Designing a minibinder against a MobA-like NTP transferase domain

A tyrosine on one of the target's helices is the most distinctive residue of this site, which also takes in a neighboring strand and the loops around it. The target is a MobA-like NTP transferase domain-containing protein from Actinomycetota, and the binder is a 64-residue minibinder. Every structure and every effect on binding described here was computed, not measured.

Target sequence: MTVSAVILAAGAGSRWKGPEHKLIHPFKGKPLISWSLEAPLQEDFDELVVVTGAVDLSSLIPNNYTVLHNHNWENGQASSLQLAIGYAKSVGHDSVVLGLADTPMISSESWNSVLKHPGKLVCGSYGGKRRPPFKIHKEFWEELPASGDQGARNVLKSATLPIVEVSCEGWPDDIDTIEDLDKWN

Starting binder: MKFTKKDFLEIMRDFSRENKDLAQEYVKIFGEFSEEQKEEFFDKMGEQGGNPEKIGEILKEVKQ

Co-folded model of the target and the binder:
Amino acid sequence: MTVSAVILAAGAGSRWKGPEHKLIHPFKGKPLISWSLEAPLQEDFDELVVVTGAVDLSSLIPNNYTVLHNHNWENGQASSLQLAIGYAKSVGHDSVVLGLADTPMISSESWNSVLKHPGKLVCGSYGGKRRPPFKIHKEFWEELPASGDQGARNVLKSATLPIVEVSCEGWPDDIDTIEDLDKWN
Amino acid sequence: MKFTKKDFLEIMRDFSRENKDLAQEYVKIFGEFSEEQKEEFFDKMGEQGGNPEKIGEILKEVKQ
């Protein structure tokens, strides 16, 4: 039984109007993406995977991450998700735990709670809202969207899939604009 | 040596950082293997001391 952490980081940040890409912009003293990449490092994952695309993030990615480049990142987040799932199938992982590159306040504890839960579809719940990290056992990978802009968020909204929620503390908000970022700096 | 899935993943991780397309190509070939072919691949890699430079050759050999 093997489980990988997967950080989806391929997007261009089209709502961001700052002077550089949002993922490299400082947040509380280091690049925004560094918070998301560091959270799963302390947990018992068999592999750490990041999916890149629009921006060269190579200098920011810890050495123990596998880097997948999505040449089709312009097609939306579902293409990045499918690339990660295809990789996980090929190496023979039994589950993935998905996170986003722009949710810097999702903690290592949240990742651990989702990872350790015995369920096959498990997400964080923050004040009753379903959010990453999102653990997905391989028997459900064919339920994941093949296209579209929202990727795993659309699956989290499903009324028909047997998603188990784990209570998590903190703020799961993504950072989309410089105004979002400024209220936390 | 005993070459494991963990050893394979570490080599693919390192390749992914040096050549982004090579690791994905090798993993795709490996993913098409039967369980018997995966065992043969691990055995052959172990015979080569887990040498990363032999991965491409051994993947091709086992695929045949």

The starting binder met the target with two helices. On helix 1, K5 and L9 lay near target V91, while R13, S16 and R17 followed the target's loop and strand from I61 to V67. On helix 2, K20, D21 and Q24 met the target around H69 and H71, and V27 rested against the helix bearing that tyrosine, target Y87. Each variant was made from the template, meaning the best design up to that point, and compared with it.

1. Consider K28R, on helix 2. It was predicted to hurt binding to the target. The lysine had only grazed target S90, and the arginine did the same. The mutation kept the positive charge and offered more hydrogen-bond donors, but these found no new partner. The contacts did not explain the loss, and the starting design remained the template.

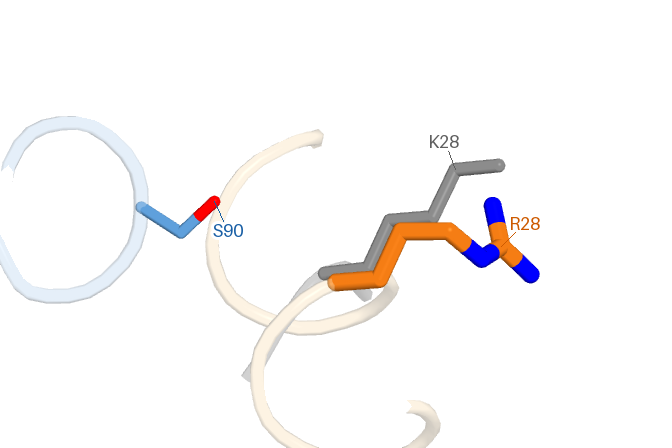
K28R beside target S90, with the old side chain in gray, the new one in orange and target residues in blue. Here and below, any dashes link polar atoms that lie close in one sampled model; a bond that most other predictions lack is treated as absent in the text.

2. In this binder, V27I reduced predicted binding. On helix 2, the valine had packed against target Y87, S90 and V91, whereas the isoleucine kept Y87 and V91 but left S90. Binder F30 picked up target V91, but S16, R17 and Q24 lost their packing on target V67, I61 and L68, respectively. Losses so far from the mutation suggested that the extra carbon had nudged the binder away from the strand. The valine stayed.

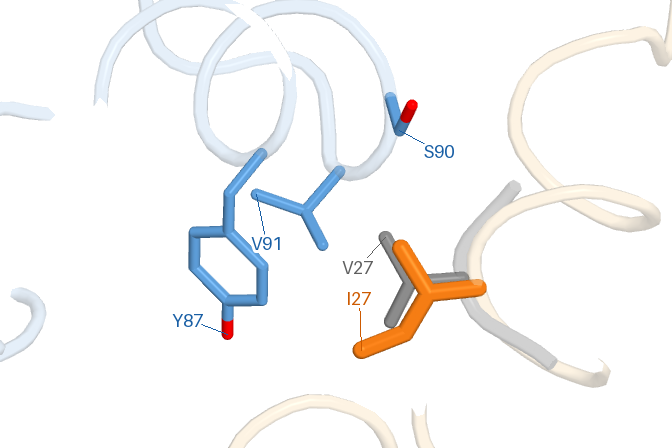
V27I with target Y87, S90 and V91.

3. Following L9G, the binder was expected to bind the target far less tightly. The leucine on helix 1 had packed against target V91, but the variant could not be placed on the target with confidence, so its contacts were unknown. Glycine removes the whole nonpolar side chain and also tends to destabilize a helix, and either effect could have contributed. L9 was retained.

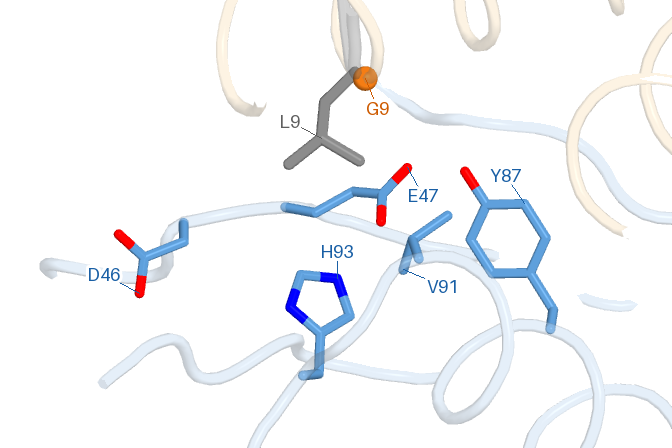
L9G laid onto the template's pose, with target D46, E47, Y87, V91 and H93.

4. When the binder was given V27A, it was computed to bind the target more strongly. The alanine touched only target Y87, giving up the valine's packing on target S90 and V91. Elsewhere, binder F8 came to rest on target V91, while K5 lost its hydrogen bond to that residue's backbone. A smaller side chain probably let the helices settle more comfortably against the target, and alanine also suits a helix better than the β-branched valine or isoleucine. This variant became the template.

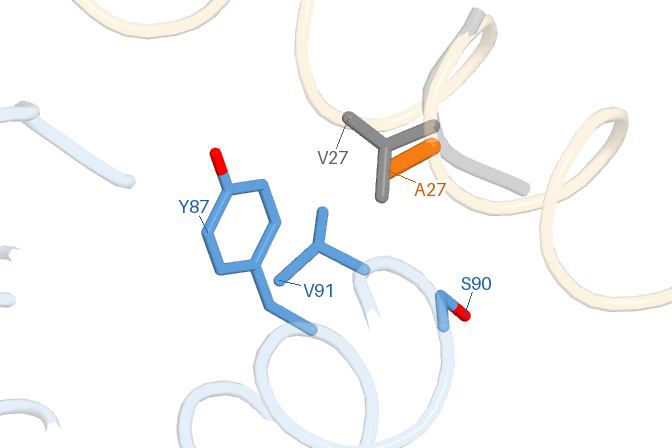
V27A with target Y87, S90 and V91.

5. With F30L, the binder was modelled to bind the target less avidly. The phenylalanine on helix 2 had lightly brushed target S90 and V91, and the leucine brushed only S90. So faint a contact was a thin explanation for the loss, though the larger ring may have covered the edge of this nonpolar patch better or supported the binder's own fold. F30 was kept.

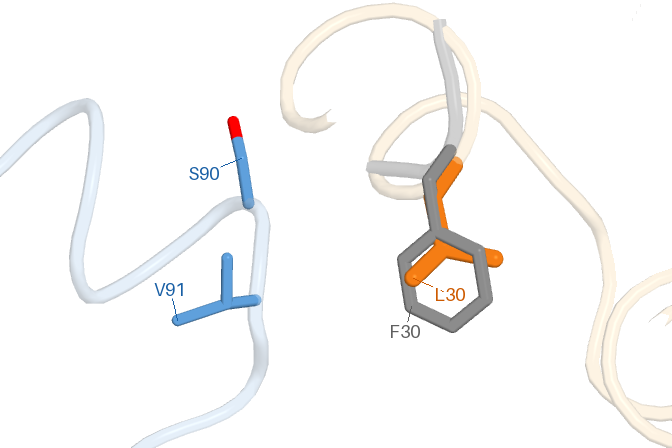
F30L with target S90 and V91.

6. In comparison to the template, the binder carrying K20H showed essentially no change in predicted affinity. The lysine on helix 2 had packed against target H69. The histidine packed against both H69 and V67 of the target, and binder R17 gained a contact with target N63. The lysine's positive charge thus appeared dispensable, but the added packing brought no clear reward. The template was unchanged.

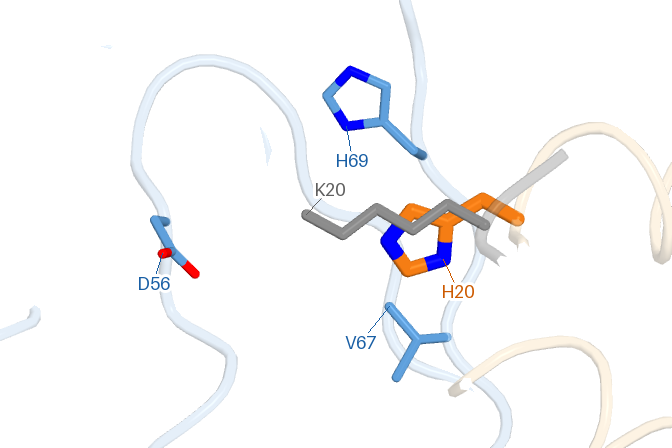
K20H with target D56, V67 and H69.

7. Consider Q24Y, also on helix 2. It was predicted to leave binding about the same. The glutamine had packed on target L68 and hydrogen-bonded to the backbone of target H69. The tyrosine gave up both and lay against L83 and Y87 on the target's helix, while binder G31 formed a backbone-to-backbone hydrogen bond with target S90. The contacts gained on the helix seemed to offset those lost on the strand, and the glutamine stayed.

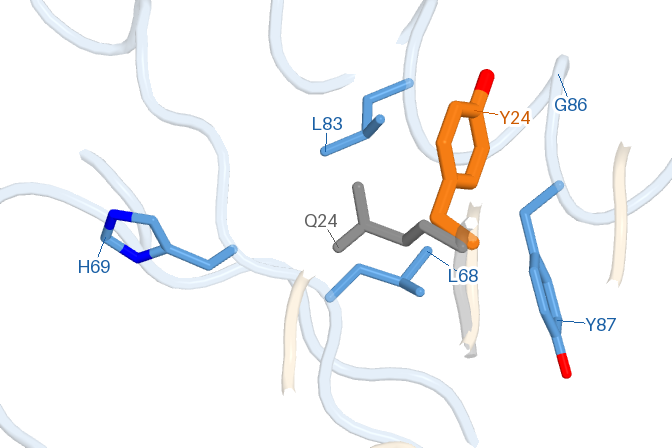
Q24Y with target L68, H69, L83, G86 and Y87.

8. In this binder, Q24F lowered computed binding. Like the tyrosine, the phenylalanine traded the glutamine's contacts with target L68 and H69 for packing on target L83 and Y87. Binder G31 again bonded to the backbone of target S90, and F30 packed on target V91. The contacts did not explain why the two rings fared differently. Since glutamine and tyrosine both end in a polar group, a wholly nonpolar side chain may have suited this spot less well. Q24 was retained.

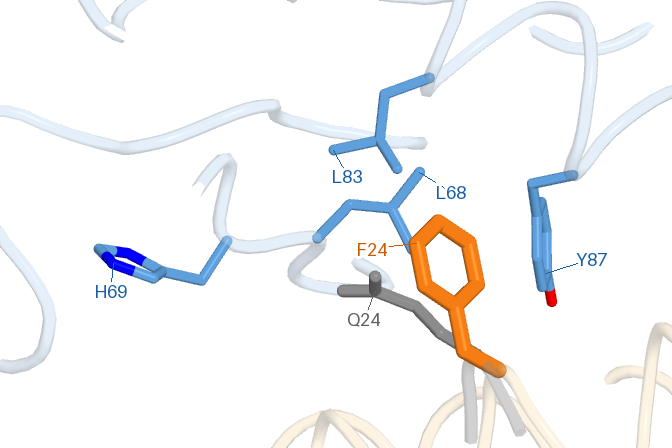
Q24F with target L68, H69, L83 and Y87.

9. Following L9H, the binder was expected to hold the target less tightly. In the current template, this helix 1 leucine packed against target V91 and H93. The histidine kept both contacts and added a hydrogen bond to the backbone of V91. That bond may not have repaid the cost of taking a polar ring out of water and setting it against a valine. Together with L9G, this pointed to a preference for nonpolar bulk, and the leucine stayed.

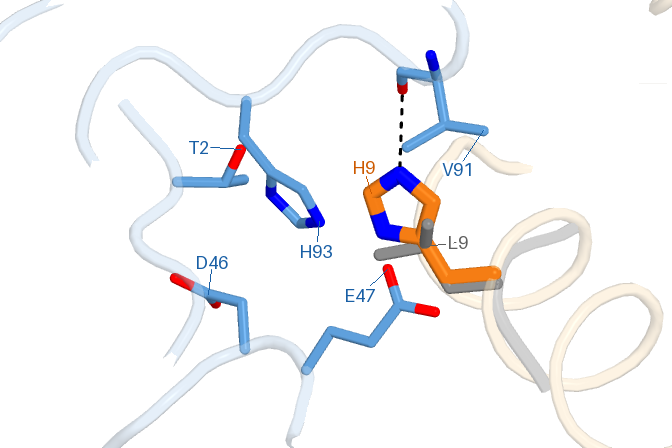
L9H with target T2, D46, E47, V91 and H93.

10. When R13L was introduced, the binder was computed to bind far less strongly. The arginine on helix 1 had stretched across target N64, Y65 and T66, where the loop runs into the strand. The variant yielded no reliable bound structure, so the leucine's contacts could not be read. A branched, purely nonpolar side chain was probably a poor match for this largely polar stretch, which arginine could cover with its long, flexible stem and charged tip. R13 was kept.

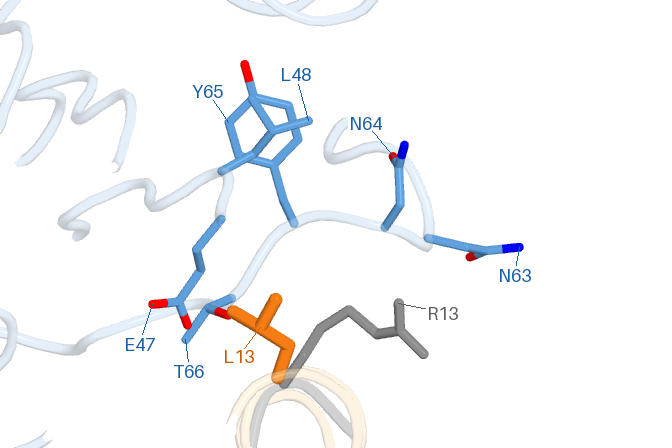
R13L laid onto the template's pose, with target E47, L48, N63, N64, Y65 and T66.

11. With S16I, the binder was modelled to bind the target much less avidly. The serine on helix 1 had packed against target T66 and V67 and hydrogen-bonded to the backbone of V67. No trustworthy placement emerged for the variant. Isoleucine has no hydroxyl to make that bond, and its bulk probably did not fit where the helix passed so close to the strand. The serine stayed.

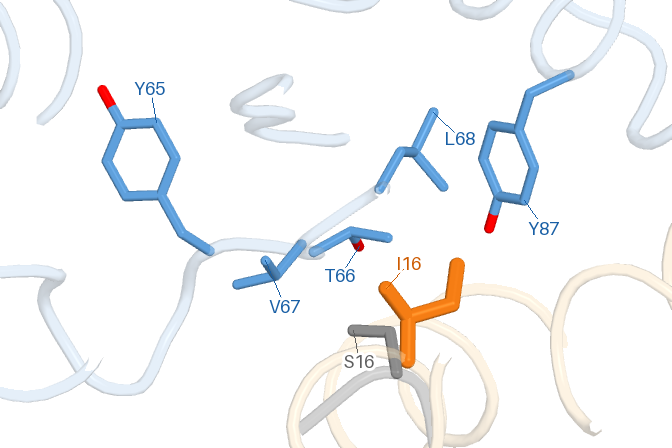
S16I laid onto the template's pose, with target Y65, T66, V67, L68 and Y87.

12. In comparison to the template, the binder carrying R13S showed a loss of predicted affinity. The serine replaced the arginine's packing on target N64, Y65 and T66 with a hydrogen bond to the backbone of Y65. Binder R17 shifted to target N63, losing its packing on target I61 and its bonds to the backbone of I61 and P62. Binder K5 regained its bond to the backbone of target V91. Serine was less damaging than leucine, which suggested that polarity helped here but could not replace arginine's reach. The template kept R13.

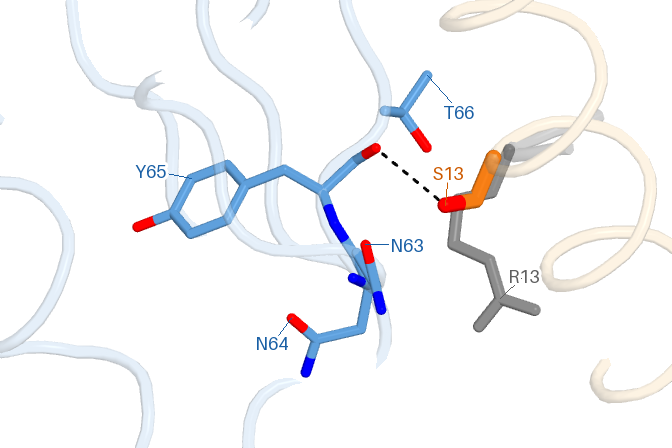
R13S with target N63, N64, Y65 and T66.

13. Consider K20S, on helix 2. It was predicted to help binding to the target. Where the lysine had merely packed on target H69, the serine hydrogen-bonded to the backbone of both V67 and H69. Binder R17, Q24 and F30 gained packing on target N63, L83 and V91, respectively, while S16 and R17 lost theirs on target V67, and R17 also on target I61. A strand's edge exposes backbone groups, and a short hydroxyl side chain can both donate to and accept from them. This probably explained why serine gained where histidine's extra packing had not. The variant became the template.

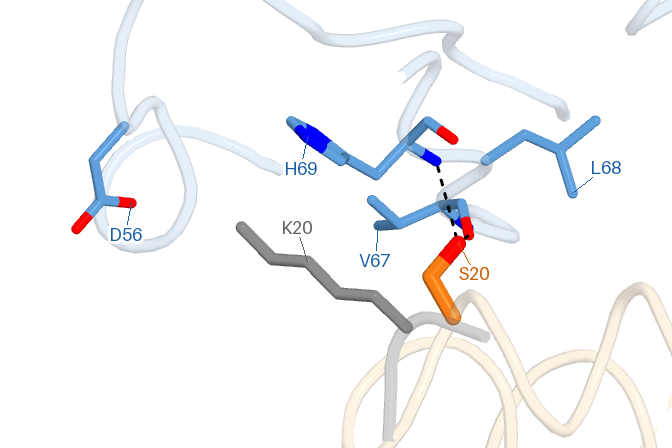
K20S with target D56, V67, L68 and H69.

14. In this binder, A27M reduced modelled binding. The alanine on helix 2 had touched only target Y87, and the methionine spread over target Y87, S90 and V91, much as the original valine had. Binder S16 regained packing on target V67. Binder K5 moved onto target V91, losing its contacts with target T2 and its bond to the backbone of target G92. Methionine is unbranched and favors helices, so size seemed the likeliest drawback shared with valine and isoleucine. The alanine stayed.

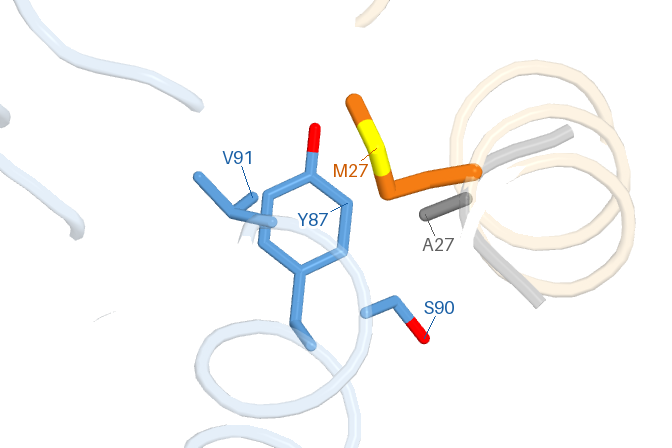
A27M with target Y87, S90 and V91.

15. Following M12Y, the binder was expected to bind the target far less tightly. The methionine on helix 1 had made only glancing contact with target Y87, whereas the tyrosine packed against target T66 and Y87. Binder K5 gained a bond to the backbone of target V91, and F8 lost its packing on that valine. These changes hardly accounted for so large a drop, but a rigid ring wedged between the target's strand and helix may have disturbed the fit. M12 was retained.

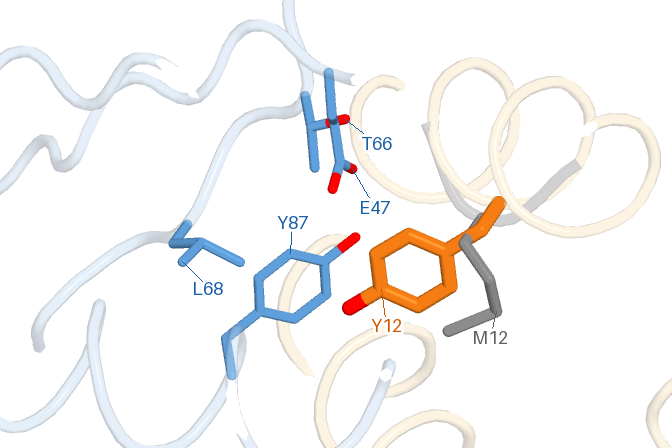
M12Y with target E47, T66, L68 and Y87.

16. When the binder was given F8M, it was computed to bind about as strongly as the template. On helix 1, the methionine packed against target V91 just as the phenylalanine had. Binder S16, S20 and Q24 added packing on target V67, H69 and L68, respectively, to no clear benefit. A sizeable nonpolar side chain seemed sufficient here, aromatic or not. The template kept F8.

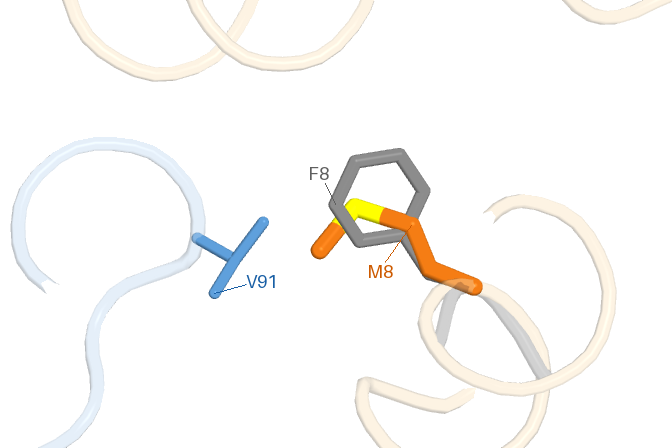
F8M with target V91.

The best design overall was the template from variant 13, which carried V27A+K20S. It was predicted to bind far better than the starting binder, and its interface was modelled with confidence.

Final binder: MKFTKKDFLEIMRDFSRENSDLAQEYAKIFGEFSEEQKEEFFDKMGEQGGNPEKIGEILKEVKQ

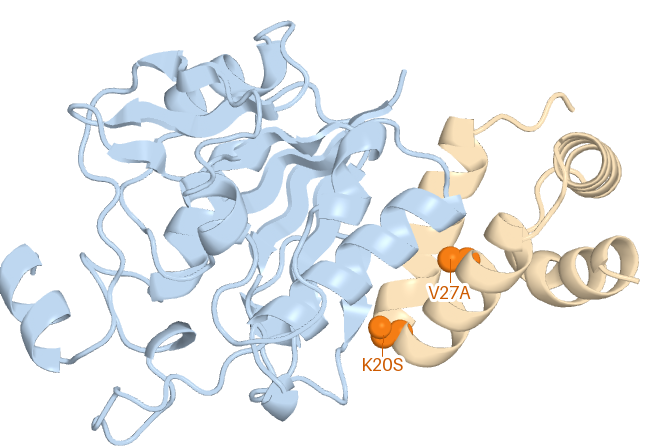
The whole final complex, with the target in pale blue, the binder in pale orange and the side chains that differ from the start as orange spheres.

Along the target's strand and the loop before it, the predictions favored polar side chains of suitable length. Serines at binder positions 16 and 20 bonded to the backbone of target V67, with S20 also reaching that of H69, and the long R13 covered target N64 to T66. Binder Q24 bonded to the backbone of target H69, and tyrosine, but not phenylalanine, was an even trade for it. Binder K5, R17 and D21 added hydrogen bonds to target T2 and G92, the loop backbone and H71, respectively, but were never varied.

Around target V91, the predictions favored nonpolar cover from the binder: leucine at 9, phenylalanine or methionine at 8, and phenylalanine at 30. Against target Y87 they favored a small alanine at 27, with methionine rather than tyrosine at 12. They disfavored extra bulk at 27, glycine or histidine at 9, arginine in place of lysine at 28, and above all a branched nonpolar side chain at 13 or 16. On this target, a close fit and hydrogen bonds to exposed backbone appeared to matter more than simply touching more residues.